Student: The target is a bacterial tautomerase family protein, with this sequence: MPSTVIEVRRSYETAEEIAIIDAVHEALVVAFRIPEKDKHIRLIVHEPHRFATPPDLSHADRATMVTIDCFAGRSADAKRRLYAEIVRRLEVHGIPADHVTIVVRDLELGFEVEV

The starting minibinder is: DDDDDDDYYDLIYLFDLKAKGITYRFYKLDDDDDDDDDDLFFVEDDNGIVWVYNRKSFLKFIDYLLSLQ

Predicted starting complex, target first:
Amino acid sequence: MPSTVIEVRRSYETAEEIAIIDAVHEALVVAFRIPEKDKHIRLIVHEPHRFATPPDLSHADRATMVTIDCFAGRSADAKRRLYAEIVRRLEVHGIPADHVTIVVRDLELGFEVEV
Amino acid sequence: DDDDDDDYYDLIYLFDLKAKGITYRFYKLDDDDDDDDDDLFFVEDDNGIVWVYNRKSFLKFIDYLLSLQ
Repeated sequence: MPSTVIEVRRSYETAEEIAIIDAVHEALVVAFRIPEKDKHIRLIVHEPHRFATPPDLSHADRATMVTIDCFAGRSADAKRRLYAEIVRRLEVHGIPADHVTIVVRDLELGFEVEV
Repeated sequence: DDDDDDDYYDLIYLFDLKAKGITYRFYKLDDDDDDDDDDLFFVEDDNGIVWVYNRKSFLKFIDYLLSLQ
């Protein structure tokens, strides 16, 4: 845990899609300090008409949304580091930083603490 | 070992704006590049949604939120 979905508006070559997944995973490893083996990421390719973007993106076909479900309690510093790491690592693979949207959803634990 | 991570990827808090009951937190990406033309800005809302803007789009978004006041 965390659980992550990456949504894109085009397919990439297989090796590039793997690299995109790995880039987001390494951002999570660095920012949230999770084990490298704790990798739970899906990549979903949408047809462009099913993934609307702002009209003035320079590379609209490279619009990318990253949705992360994680246990609540991560610090604001860790989350901010995660945002920056995702953006910078995806830039290496040709995804402009201002084409990235990130959603972090804090998952509450399913029990009450009785202390 | 505090030297290893401090210089890479910092978001500098700028300010908050509240519009239509939602609080938006505004940050600037602090990198070592002195070129202001490539500045990146981040906006985080109460729902955990984060948008990344260049300077022009960032200012347009701020103007839009202020128009809702």

Tutor: Every structure and outcome we discuss is a computed prediction, not a measurement.

Student: If we introduce L11Q and V50W into the binder, should we expect it to improve?

Tutor: No, expect a steep decline. In the starting design, L11 rests against the target's R80, Y83 and A84, while V50 touches the target's Y83 and I102 and forms a backbone hydrogen bond with I102. The mutant has no reliable bound structure. Added polarity or bulk could disrupt this packing, but the two effects can't be separated.

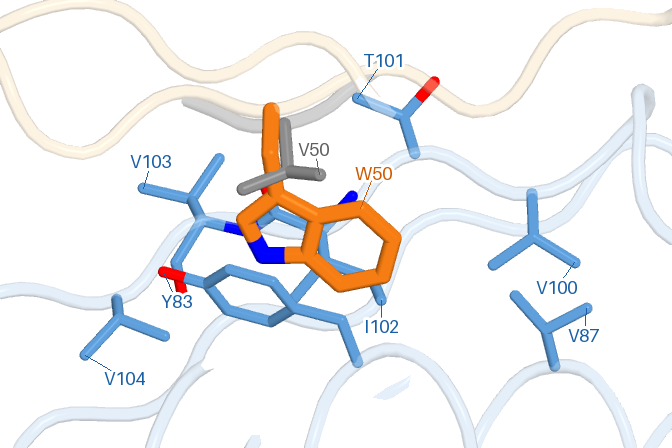
V50W, with the mutant laid onto the earlier pose, shows the old side chain in gray, the new in orange, and target residues including Y83 and I102 in blue. Throughout, dashed lines are the polar contacts of just the one model drawn; the discussion ignores those that don't recur across predictions.

Student: Does F42N render the binder less effective at binding the target?

Tutor: Yes, it is predicted to be far less effective. F42, on the binder's third strand, lies against Y83 and V87 of a target helix. With asparagine, no convincing complex emerges, probably because a small polar group can't cover that hydrophobic patch.

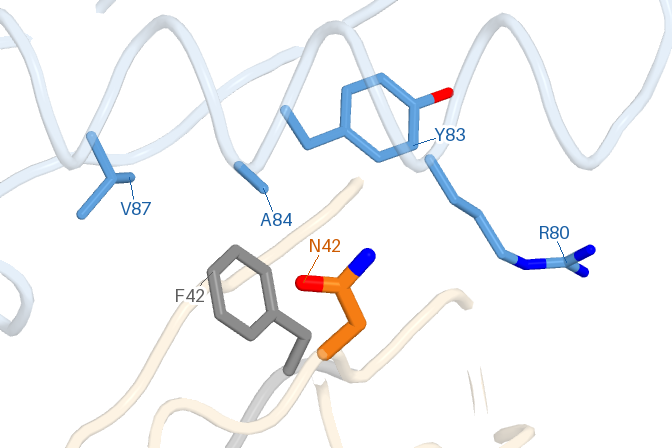
F42N is shown with target residues R80, Y83, A84 and V87.

Student: Is L40V deleterious to binding?

Tutor: No, it is predicted to be neutral. Either side chain on the third strand reaches the target's A97, so the shorter one seems sufficient. The binder's L29 also gains contact with the target's A84, but the starting design remains the best so far.

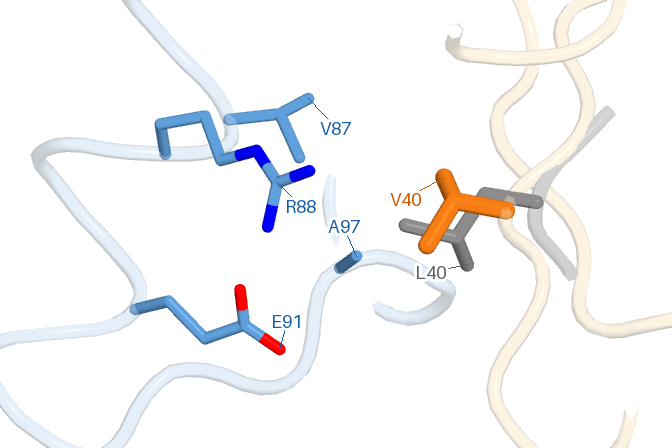
L40V appears beside target residues V87, R88, E91 and A97.

Student: Is the V50P mutant going to bind the target worse?

Tutor: Yes, much worse, by prediction. V50 sits on the binder's fourth strand, pairing backbone to backbone with the target's I102. Proline lacks an amide hydrogen and fits strands poorly, which may explain why the mutant can't be placed with confidence.

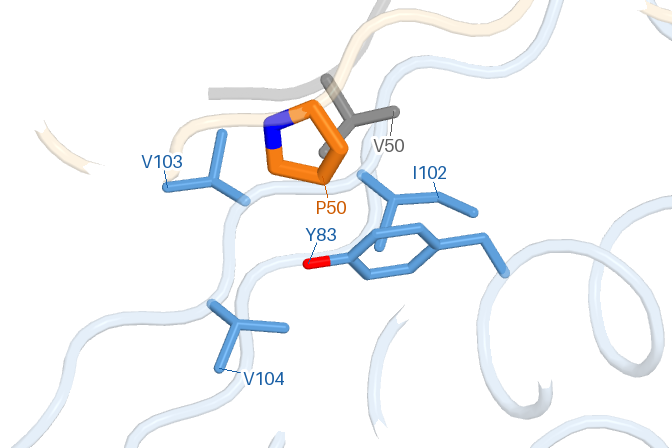
V50P is drawn with target residues Y83, I102, V103 and V104.

Student: I'm curious whether L11E with V52L holds the target more firmly than the best design so far does.

Tutor: No, the expected hold is far weaker, with no dependable binding arrangement. L11E puts a charge where the first strand packs against the target helix, and V52L enlarges a fourth-strand residue touching the target's A97 and D98. Either substitution could be responsible.

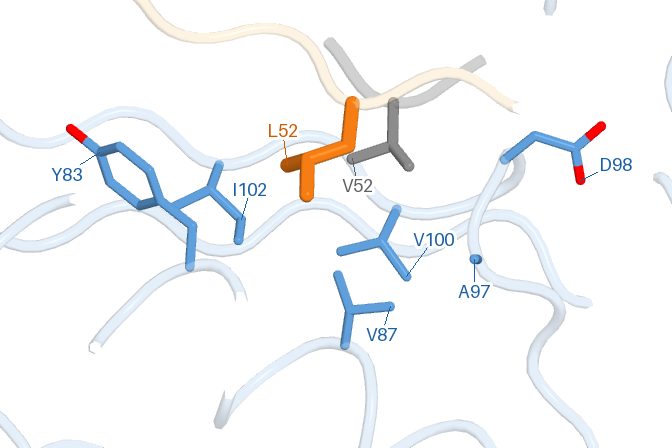
V52L is shown among target residues including V87, A97 and D98.

Student: Would you tag the L29E mutant as better, worse or a tie?

Tutor: Worse, in the prediction. L29, on the second strand, leans against the target's R88, and glutamate turns that contact into a salt bridge. The binder's L40 and F42 also gain contacts with the target's R88 and A84, respectively. Perhaps these gains don't repay the cost of stripping water from a charged group.

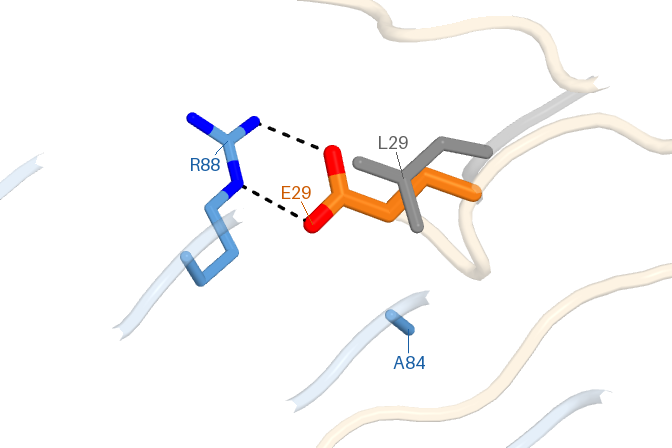
L29E appears with target residues A84 and R88.

Student: If we introduce I49V, should we expect an improvement?

Tutor: No, expect no meaningful change. Both side chains are branched, suit the fourth strand and touch the target's V103. A salt bridge also appears between the binder's D6 and the target's R81, without evident benefit, and the substitution isn't kept.

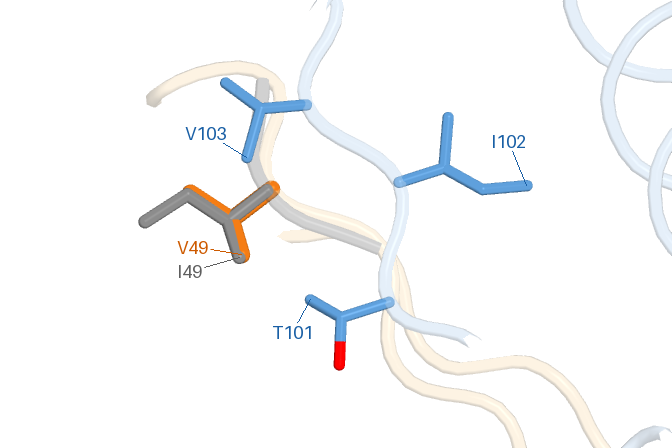
I49V is drawn beside target residues T101, I102 and V103.

Student: Does E44R make the binder less effective?

Tutor: Yes, predicted binding is weaker. E44, on the third strand, lies against the target's Y83 and hydrogen-bonds to it. Arginine preserves both interactions but brings a positive charge near the target's K79, so repulsion is the likely cost.

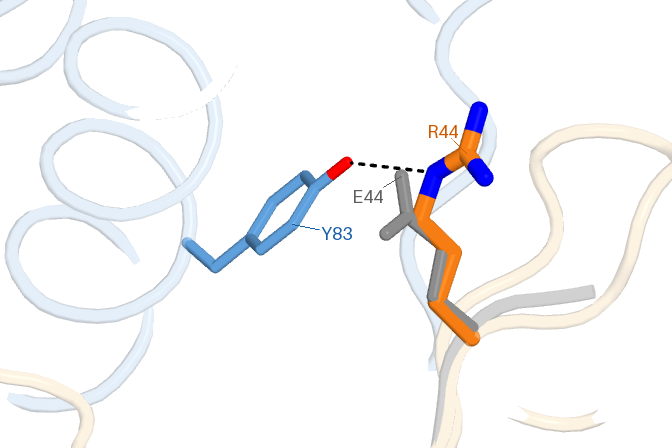
E44R is shown with the target's Y83.

Student: Is the combination of L29G, E44L and V50I deleterious?

Tutor: Yes, it is predicted to be severely deleterious, leaving no trustworthy complex. Glycine removes the side chain that meets the target's R88, leucine can't make the hydrogen bond to its Y83, and isoleucine adds bulk beside its Y83 and I102. No single substitution can be blamed.

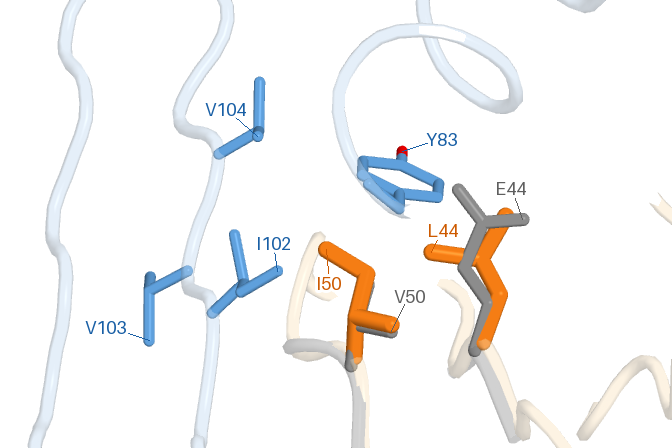
V50I and E44L appear with target residues Y83, I102, V103 and V104.

Student: Is a mutant with L40V and S57R going to bind worse?

Tutor: No, it is expected to bind better, and it becomes the best design so far. S57, in the binder's helix, makes no consistent contact, whereas arginine lies against the target's D56, forms salt bridges with D56 and D98, and hydrogen-bonds to the D98 backbone. V40 still touches the target's A97, and the binder's L29 again reaches the target's A84. Since L40V alone is neutral, the gain probably comes from arginine complementing those acidic loops.

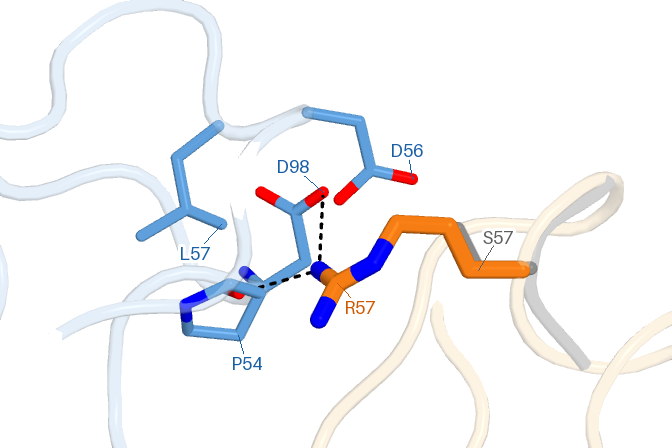
S57R is drawn with target residues P54, D56, L57 and D98.

Student: I'd like to know whether adding Y9F and E44L leaves the target bound more firmly.

Tutor: No, less firmly, as modelled. In the binder's opening loop, F9 keeps the tyrosine's contact with the target's R88. L44 still touches the target's Y83 but loses the hydrogen bond. That loss is a plausible cause, though this pair doesn't isolate it.

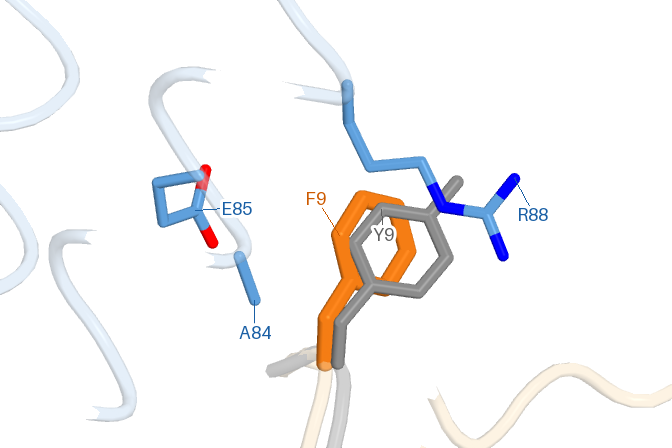
Y9F is shown beside target residues A84, E85 and R88.

Student: Better, worse or a tie for the mutant with Y8E, Y9N and Y27F?

Tutor: Better, by prediction, so all three are carried forward. Binder position 9 trades packing against the target's R88 for a hydrogen bond to its D77. Position 8 stays peripheral, grazing the target's R81 and now R33, while position 27, on the second strand, stays against the target's R80. Elsewhere, the binder's D10 meets R88 and its E44 forms a salt bridge with R80, although its R25 comes near that same positive charge. The benefit may lie in this wider rearrangement.

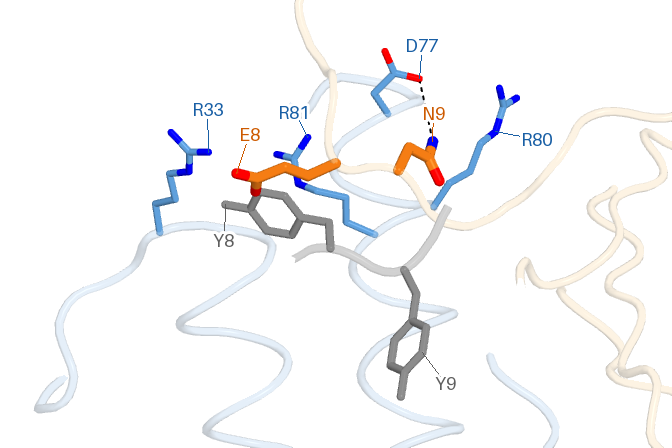
Y9N and Y8E appear with target residues R33, D77, R80 and R81, with the old binder laid onto the new pose.

Student: If we now introduce V50W by itself, should we expect the binder to improve?

Tutor: No, expect a large decline. Valine fits against the target's Y83 and I102 where the strands pair, and with tryptophan no credible bound arrangement remains. This time the substitution stands alone, which suggests there is too little room for so large a ring.

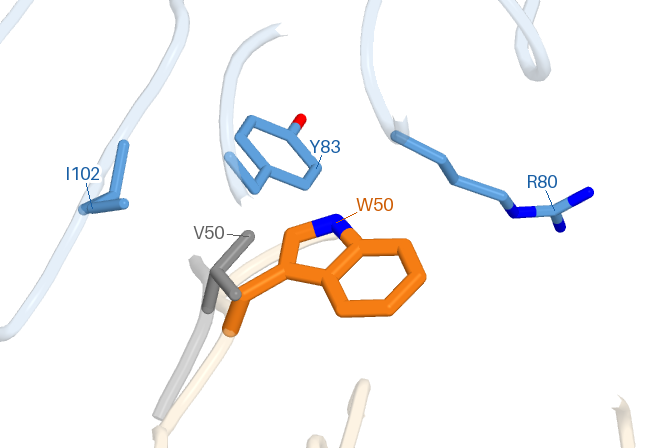
V50W is drawn with target residues R80, Y83 and I102.

Student: Does W51R render the binder less effective?

Tutor: No, it is predicted to be more effective, and it joins the best design so far. Position 51 is on the fourth strand, but neither tryptophan nor arginine makes lasting contact with the target, so the contacts don't explain the gain.

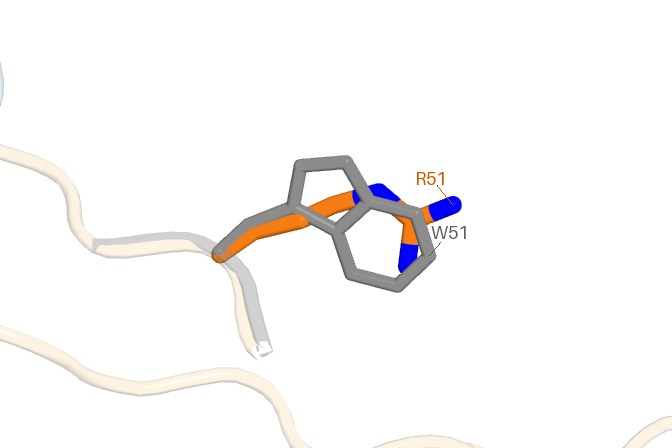
W51R is shown with no target residue close enough to be drawn.

Student: Are F42E and Y53M together deleterious to binding?

Tutor: Yes, strongly so in the prediction, which yields no reliable placement. The binder's Y53 only brushes the target's D98, whereas F42 covers the target's Y83 and V87. Given the F42N result, replacing that ring with a charge is the likelier cause, though Y53M may contribute.

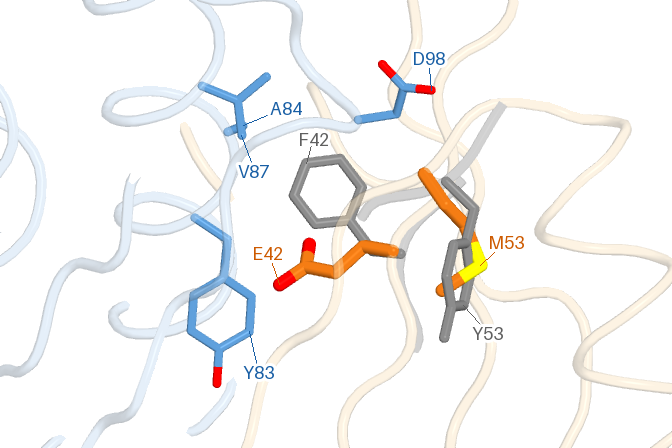
F42E and Y53M appear with target residues Y83, A84, V87 and D98, with the mutant laid onto the earlier pose.

Student: Is the mutant with D3P and D10G going to bind worse?

Tutor: No, it is expected to bind about equally, and neither substitution is kept. Binder position 3 has no persistent contact either way. D10 packs against the target's R88 and forms a salt bridge with it, while glycine only skims that residue and A84. New packing of the binder's N9 and L11 against the target's D77 and A84, respectively, may compensate.

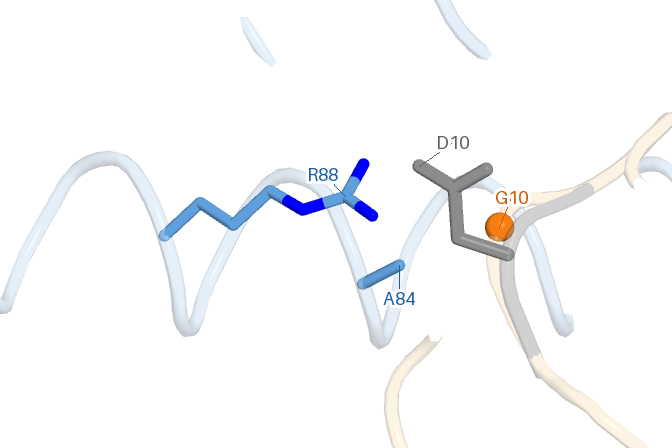
D10G is drawn beside target residues A84 and R88.

Student: Which design is best overall?

Tutor: The one carrying Y8E, Y9N, Y27F, L40V, W51R and S57R. It is predicted to be far better than the start, with a confidently modelled interface. Its sequence is: DDDDDDDENDLIYLFDLKAKGITYRFFKLDDDDDDDDDDVFFVEDDNGIVRVYNRKRFLKFIDYLLSLQ

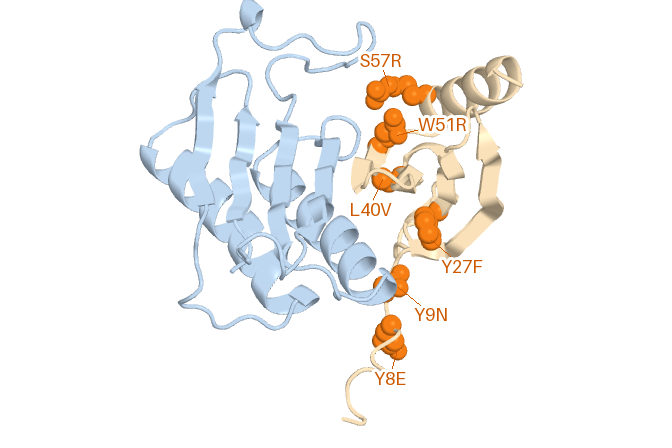
The whole final complex shows the target in pale blue and the binder in pale orange, with side chains that differ from the start as orange spheres.

Student: So what does this target want from a binder?

Tutor: The predictions favor a strand that pairs with the target's own, joining the binder's G48 and V50 to the target's V104 and I102 through the backbone. Beside it, they favor hydrophobic cover for the target helix around Y83 and V87: an aromatic ring at binder position 42, a compact valine at 50 and, less certainly, leucine at 11 and valine at 52. Binder positions 40 and 49 tolerate shortening to valine.

Around that core, they favor matched polar groups: arginine at 57 for the target's D56 and D98, glutamate at 44 for its Y83 and R80, and possibly asparagine at 9 for its D77. Arginine is also preferred to tryptophan at 51, for unclear reasons. In the binder, they argue against polar replacements at 42, proline or great bulk at 50, positive charge at 44, and glutamate at 29, even though it makes a salt bridge.